A nanobody against a LytTR family transcriptional regulator

The surface this nanobody covered, on a LytTR family transcriptional regulator from Sphingobacteriaceae, was a patch of strands and adjoining loops where hydrophobic side chains lay among glutamates and arginines. Every structure and outcome here was computed, and none was measured in an assay.

Target sequence: MQQLILNSKHVLVFEPSGSKIRIVVLEEGIESVCRKETLKNLKRFLTSKETKIFKGRLQLHKVNDAVEIIVKDKPIAIISTASLEKILNNLQ

Starting nanobody: QVQLQESGGGLVQAGGSLRLSCAASGNVSSISSMGWYRQAPGKEREFVAGIYRGLTLYADSVKGRFTISRDNAKNTVYLQMNSLKPEDTAVYYCAAYSSSSRELYWGQGTQVTVSS

Predicted complex (target, then binder):
Amino acid sequence: MQQLILNSKHVLVFEPSGSKIRIVVLEEGIESVCRKETLKNLKRFLTSKETKIFKGRLQLHKVNDAVEIIVKDKPIAIISTASLEKILNNLQ
Amino acid sequence: QVQLQESGGGLVQAGGSLRLSCAASGNVSSISSMGWYRQAPGKEREFVAGIYRGLTLYADSVKGRFTISRDNAKNTVYLQMNSLKPEDTAVYYCAAYSSSSRELYWGQGTQVTVSS
């Protein structure tokens, strides 16, 4: 399990779930949203031309060298693409 | 359907300790996270502590004094409250989030009263 503190209220969690990664946003220690995706597709998103991944309650939007985290249609944090790439490399 | 039952509240002197318990029943396999909230009279309900897979988070006002823990075999979450202050006086509510239903379930609450 890998985690990134986003702000005073939010934590981003990446955990193995079978053949996929379960991506969870915690709000004050309680799960708010989650999404399952393969590690391969997550890594591909970082290097691809696509600016958005996921459609729904959790979305990731690339903006320059950063990834904006969208929860229930609200941007809650921005993290660097390098920080996200480091986390994904640690999940192997 | 998830049902939550709090216990362990009561009256305690300032500086004392209490341990709250919250037992979950019903569709407990769907619960991904549990936590504690509190509400003092005339105030909004506020976050106290949460737990997800052993990852814990606390409100600033309780850090270092309160400890949340979870017994998965018993589907029970605990709140150990030490160094209690009069401002900790509130009704304490257990909450559980179900990943499958995407709903937050609440207990009935347990009163904690801290006298000076």
């Amino acid at each position: 399990m890998q985690q990134l503190i986003l702000n005073s209220k939010h934590v981003l969690v990446f955990e193995p779930s079978g053949s996929k990664i379960r991506i969870v946003v915690l709000e004050e220690g309680i799960e708010s949203v989650c999404r399952k995706e393969t590690l391969k597709n997550l890594k591909r998103f970082l290097t691809s031309k696509e600016t958005k991944i996921f459609k729904g309650r959790l979305q990731l939007h690339k903006v320059n060298d950063a990834v904006e985290i969208i929860v229930k249609d609200k941007p809650i944090a921005i993290i660097s693409t390098a920080s996200l790439e480091k986390i994904l490399n640690n999940l192997q | 359907q998830v049902q939550l039952q709090e216990s362990g509240g009561g009256l305690v002197q300032a500086g004392g300790s209490l341990r709250l318990s919250c037992a979950a029943s019903g569709n407990v396999s769907s619960i991904s996270s549990m936590g504690w909230y509190r509400q003092a009279p005339g105030k909004e309900r506020e976050f106290v502590a949460g737990i997800y897979r052993g990852l814990t988070l606390y409100a600033d006002s309780v850090k270092g004094r309160f400890t949340i823990s979870r017994d998965n075999a018993k589907n029970t979450v605990y709140l150990q409250m030490n160094s209690l202050k009069p401002e900790d006086t509130a009704v304490y509510y257990c909450a559980a989030y179900s990943s499958s239903s995407r709903e937050l379930y609440w207990g009935q609450g347990t009163q904690v009263t801290v006298s000076s």

Residues are numbered sequentially along each chain, without an antibody numbering scheme. At the start, CDR2 covered the target's Q3, E15, R22, V24 and L26, while CDR1, CDR3 and the framework gathered around its E28 to E31 stretch. A script chose the substitutions, all in the binder, and each variant was compared with the reference, the best design up to that point.

Variant 1. Y52L/L55N altered CDR2, where Y52 had hydrogen-bonded to the target's E15 and R22 and lain against E15, V24 and L26, and L55 had touched Q3 and L26. Predicted affinity was far lower. No reliable pose emerged, perhaps because both substitutions took away hydrophobic surface.

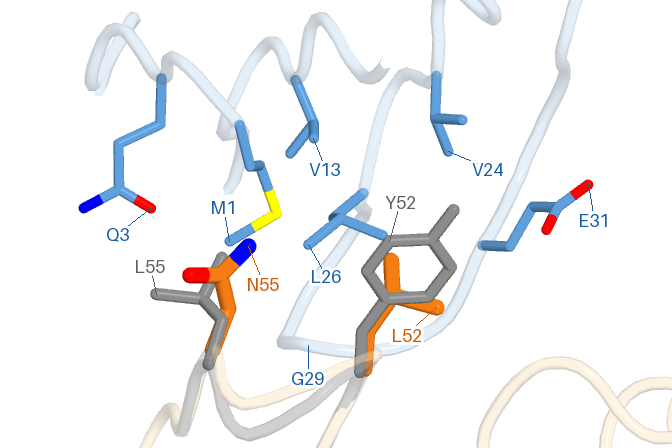
Y52L/L55N is overlaid on the reference pose near target Q3, V24 and L26, with old side chains gray, new ones orange and target residues blue. Dashes in these pictures mark polar contacts in a single prediction; a bond that most other predictions lack is treated as absent in the text.

Variant 2. In I51R/Y97D, CDR2's I51 had only grazed the target's G29, whereas CDR3's Y97 had rested on I30 and E31. The pair was computed to be strongly unfavorable. The binder could not be placed with confidence; an aspartate might have repelled E31, though either substitution could have been responsible.

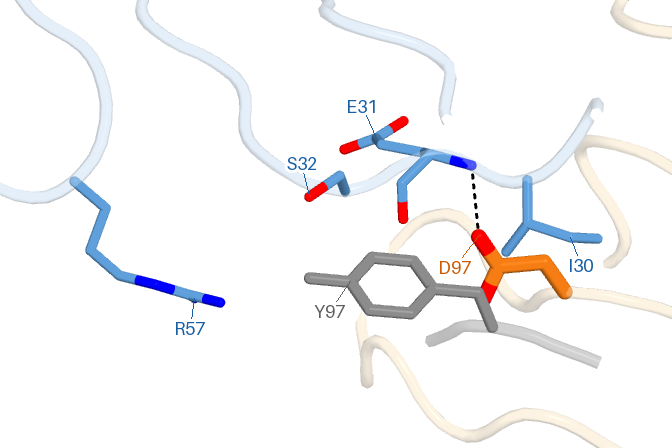
Y97D is shown with target I30, E31 and R57.

Variant 3. Y52R/L55I again replaced the two residues that met over the target's L26. It was far inferior by the score. The pose was uncertain, and arginine may have suited the hydrophobic patch and the nearby target R22 poorly.

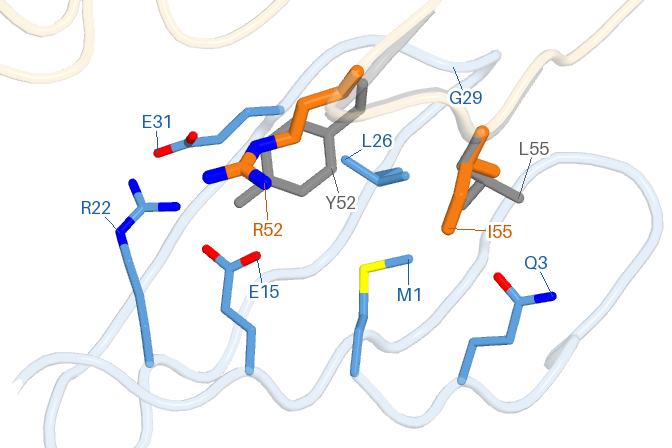
Y52R/L55I is overlaid on the reference pose near target E15, R22 and L26.

Variant 4. Y52F/Y97L removed the hydroxyl that bonded to the target's E15 and R22, along with the ring on I30 and E31. Predicted affinity fell steeply. With no dependable pose, this variant alone could not say which loss mattered.

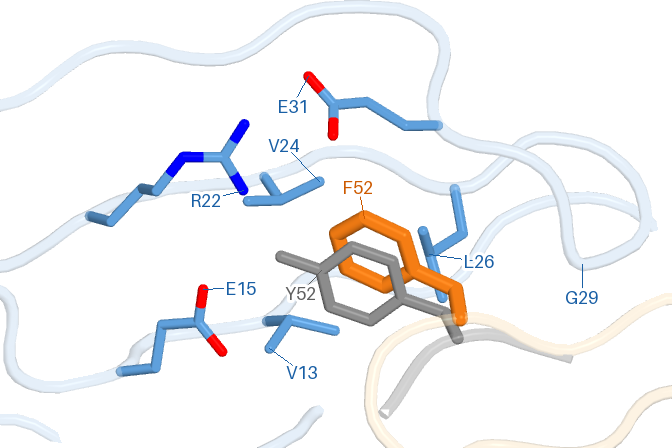
Y52F is overlaid on the reference pose beside target E15, R22, V24 and L26.

Variant 5. S29F/S33L changed CDR1, where S29 had no lasting contact and S33 had touched the target's I30 and hydrogen-bonded to the E31 backbone. The result was computed to be highly unfavorable. No convincing complex formed, possibly because leucine's side chain could not make that bond.

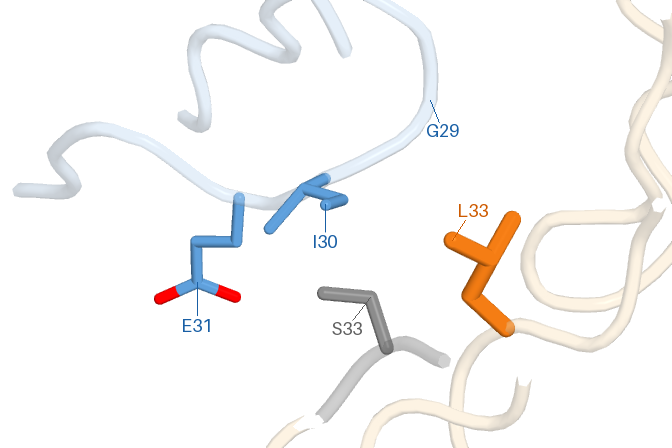
S33L is shown with target G29, I30 and E31.

Variant 6. Y52F, now alone, deleted the hydroxyl bonded to the target's E15 and R22. Predicted affinity was essentially unchanged, and the reference stayed. The ring lay on V13, E15, V24 and L26; elsewhere, binder Y37 gained contact with I30 and L55 left L26. The ring therefore seemed to matter more than its hydrogen bonds, which pointed to Y97L as the likelier problem in variant 4.

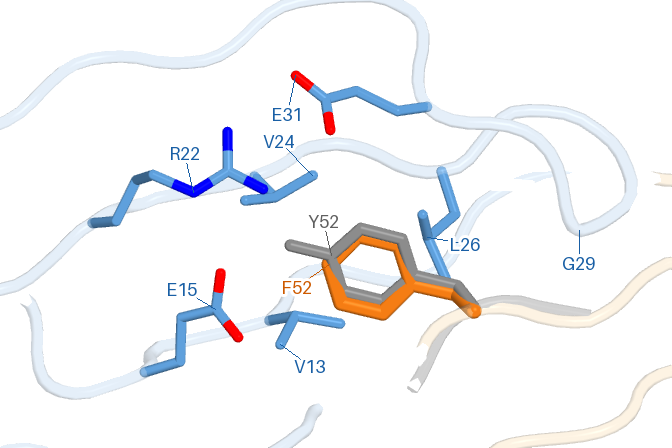
Y52F is shown among target V13, E15, R22, V24 and L26.

Variant 7. G35I/G50T added side chains to two glycines, G35 having brushed the target's I30, and G50 its E28, G29 and I30. The variant was inferior by the score. Its placement was unreliable, suggesting that one or both side chains crowded the target's loop.

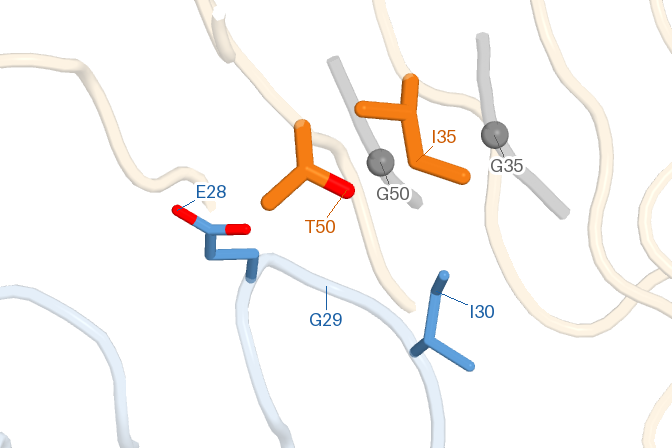
G35I/G50T is shown facing target E28, G29 and I30.

Variant 8. S33T/L104Y replaced the serine that touched the target's I30 and bonded to the E31 backbone, and a CDR3 leucine that hardly reached I30. The pair was computed to be about neutral and was not kept. T33 preserved the serine's contacts, and Y104 also met I30 and the E31 backbone. Binder Y37 bonded to the E28 backbone and F47 reached G29, but L55 lost L26 and L57 lost G29, so gains and losses may have cancelled.

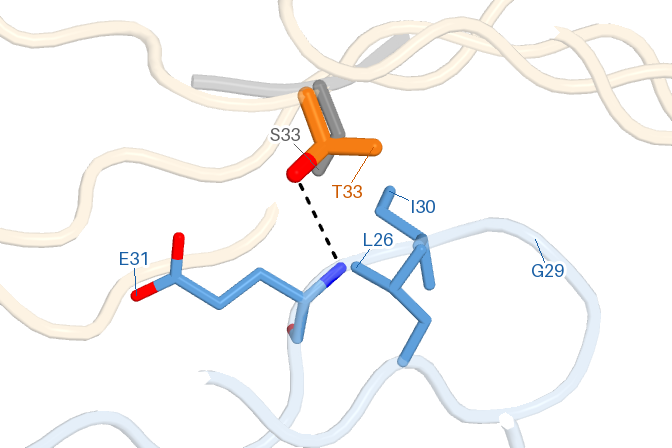
S33T is shown with target G29, I30 and E31.

Variant 9. S100G/R102G trimmed CDR3, where S100 had no steady partner and R102 had leaned on the target's R57 despite their like charges. Predicted affinity was lower. G100 still had no partner and G102 scarcely reached R57, although binder Y37 picked up I30. Lost packing or a floppier loop may have outweighed any relief from repulsion.

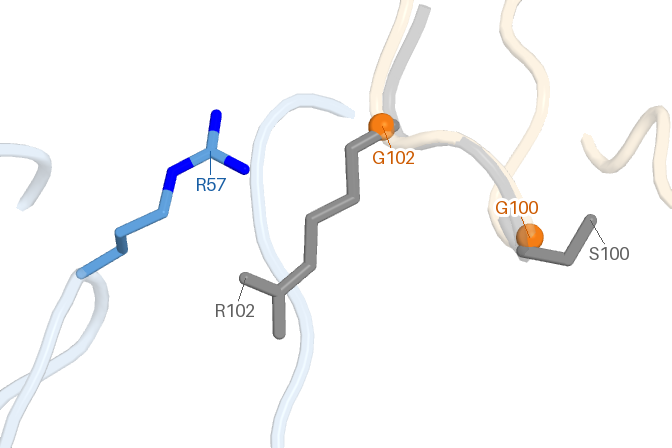
S100G/R102G is shown near target R57.

Variant 10. S33L by itself replaced the serine lying against the target's I30 and the E31 backbone. It was far inferior by the score. No trustworthy pose was found, so this substitution sufficed to account for variant 5. A bulky nonpolar group apparently did not fit beside that backbone.

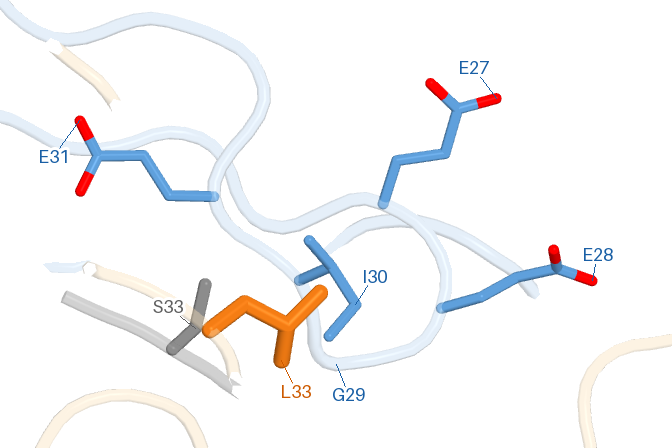
S33L is overlaid on the reference pose beside target G29, I30 and E31.

Variant 11. R53K/L55I exchanged the arginine that formed a salt bridge with the target's E15, close to R22, and the leucine on Q3 and L26. Predicted affinity stayed about level, leaving the reference in place. K53 kept the bridge and packed against E15, still near R22, while I55 touched M1, Q3, V13 and L26. Both preserved the original chemistry, making Y52R the stronger suspect in variant 3.

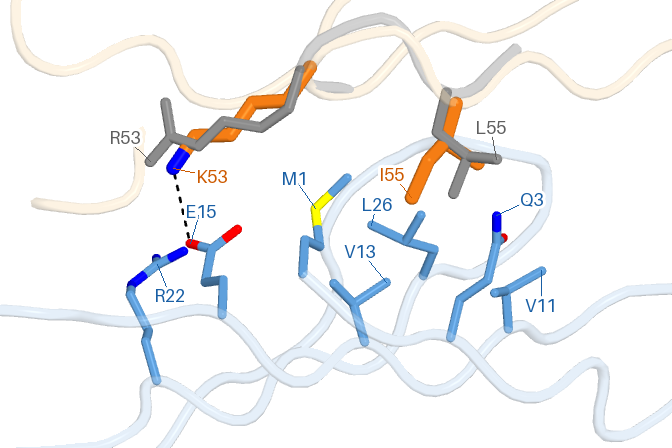
R53K/L55I is shown with target Q3, V13, E15, R22 and L26.

Variant 12. S33N/S98D changed the serine at the target's I30 and E31, plus a CDR3 serine with no regular contact. The pair was computed to be favorable and became the reference. N33 kept I30 and bonded to the backbone of both G29 and E31, while D98 found no steady partner. Binder Y37 bonded to the E28 backbone, F47 reached G29 and Y52 reached M1, as L55 lost L26 and L57 lost G29. The amide's extra bond was a plausible cause, but neither substitution was tested alone.

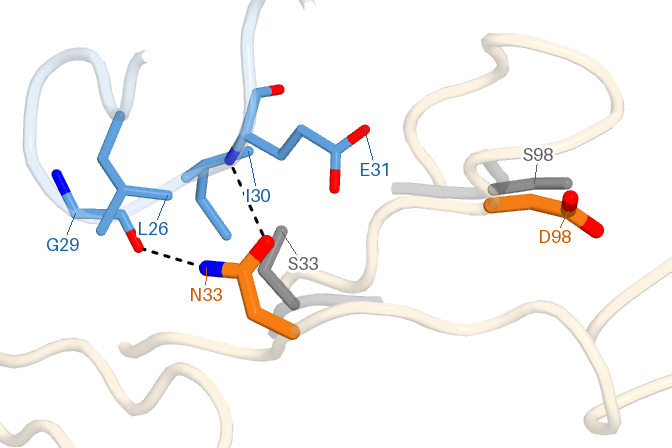
S33N/S98D is shown with target G29, I30 and E31.

Variant 13. N33L/M34R replaced the asparagine bonded to the target's G29 and E31, and a CDR1 methionine that only skimmed G29 and I30. Predicted affinity dropped sharply. The complex was poorly defined, as before with leucine at position 33, so little could be learned about R34.

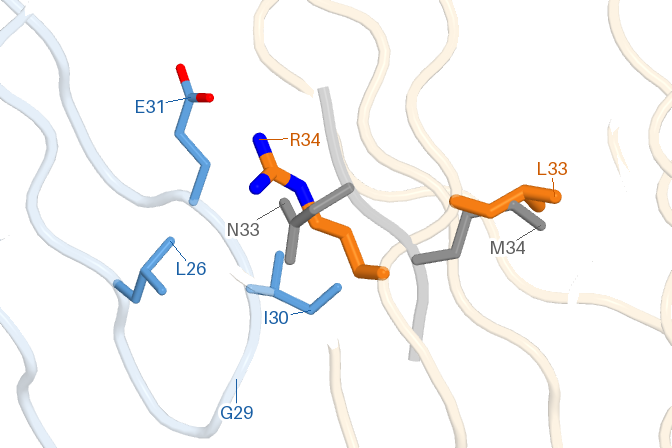
N33L/M34R is overlaid on the reference pose near target G29, I30 and E31.

Variant 14. L55I/Y97W changed the leucine on the target's Q3 and the tyrosine on I30 and E31. It was computed to be very unfavorable. No firm pose resulted. Since I55 had been tolerated in variant 11, the wide tryptophan ring was the likelier obstacle.

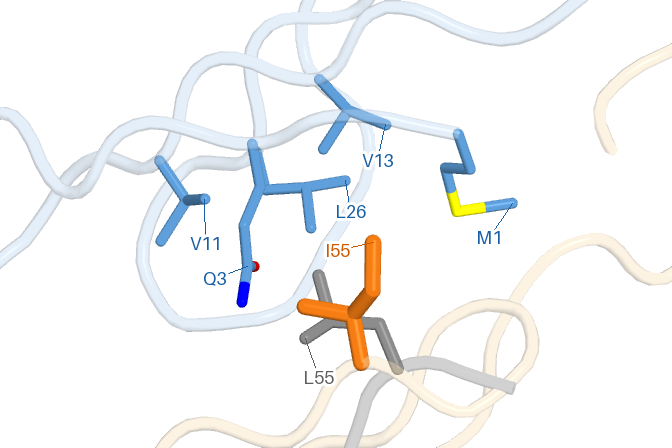
L55I is shown with target Q3, V13 and L26.

Variant 15. M34N replaced the methionine at the fringe of the target's G29 and I30. It was superior by the score and was carried forward. N34 touched those residues just as lightly, so the contacts did not explain the gain.

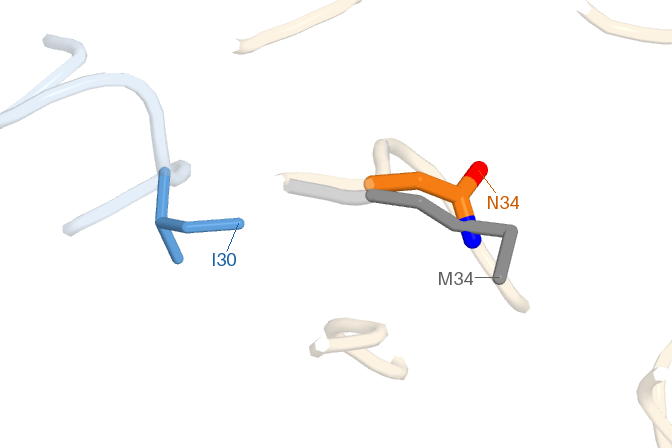
M34N is shown near target I30.

Variant 16. N34Y/G54T changed that asparagine, which grazed the target's G29 and I30, and a CDR2 glycine just within reach of M1. Predicted affinity was higher, and this became the reference. Both new residues remained marginal, and binder Y37 lost its contact with I30. An effect on loop shape was possible, but the contacts offered no explanation.

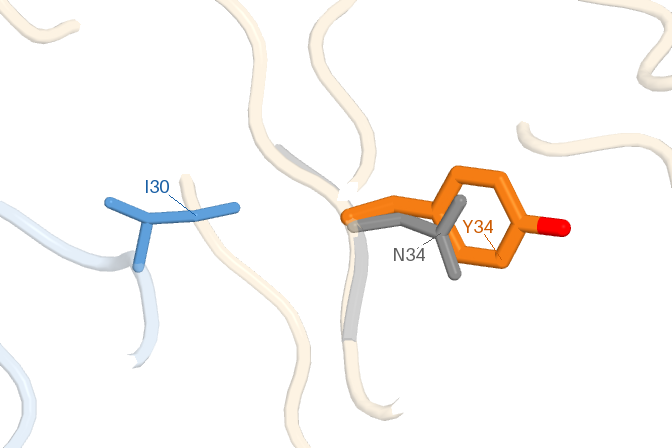
N34Y is shown near target I30.

Variant 17. Y52S/T54D removed the tyrosine that spanned the target's M1, V13, E15, V24 and L26 and bonded to E15 and R22, and the threonine near M1. The variant was far inferior by the score. It had no credible pose, consistent with a need for the ring, though the added charge may have contributed.

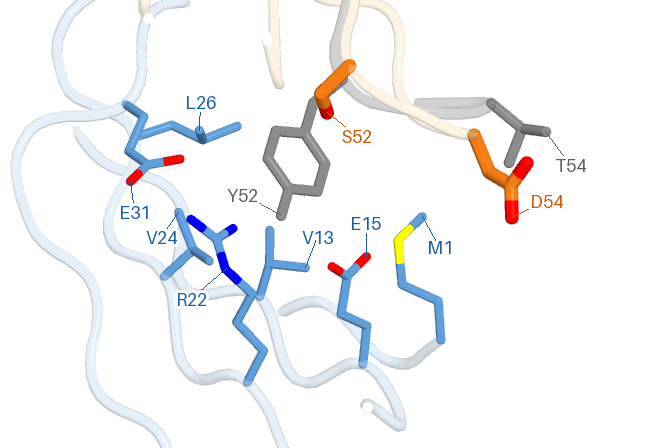
Y52S/T54D is overlaid on the reference pose near target M1, V13, E15, V24 and L26.

Variant 18. S32A/Y97R replaced the binder serine hydrogen-bonded to the target's E31 and the tyrosine on I30 and E31. Predicted affinity was about the same, and the reference stood. A32 had no stable contact, but R97 lay along I30 and E31 and bonded to the E31 backbone. Its long, polar side chain apparently stood in for tyrosine.

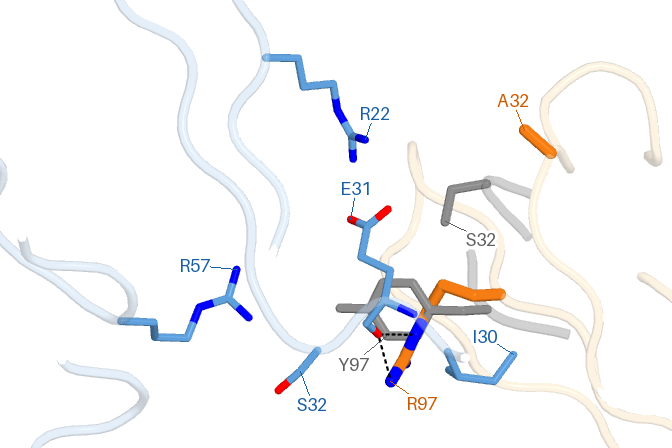
S32A/Y97R is shown with target I30, E31 and R57.

The best design overall was variant 16, carrying S33N/M34Y/G54T/S98D relative to the start. Its predicted affinity was far higher than the starting nanobody's, and its interface was modelled with confidence.

Final nanobody: QVQLQESGGGLVQAGGSLRLSCAASGNVSSISNYGWYRQAPGKEREFVAGIYRTLTLYADSVKGRFTISRDNAKNTVYLQMNSLKPEDTAVYYCAAYDSSSRELYWGQGTQVTVSS

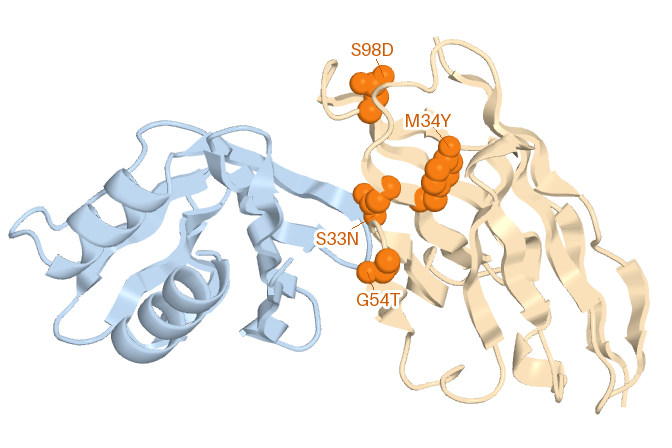
The final complex is shown with the target pale blue, the binder pale orange and side chains that differ from the start as orange spheres.

The predictions favored a binder that held two parts of this target. Over the target's V13, V24 and L26, they favored an aromatic ring at binder position 52, with or without a hydroxyl, flanked by a positive residue at 53 for E15 and leucine or isoleucine at 55. Along the target's E28 to E31, they favored a compact hydrogen-bonding residue at 33, with asparagine in the best design, and tyrosine or possibly arginine at 97, supported by framework Y37 and F47. Y34 and T54 came with a predicted gain despite minimal contact.

The clearest thing to avoid was leucine at 33. Judging only from paired substitutions, the predictions also disfavored nonaromatic residues at 52, aspartate, leucine or tryptophan at 97, added bulk at G35 and G50, and glycines in place of S100 and R102.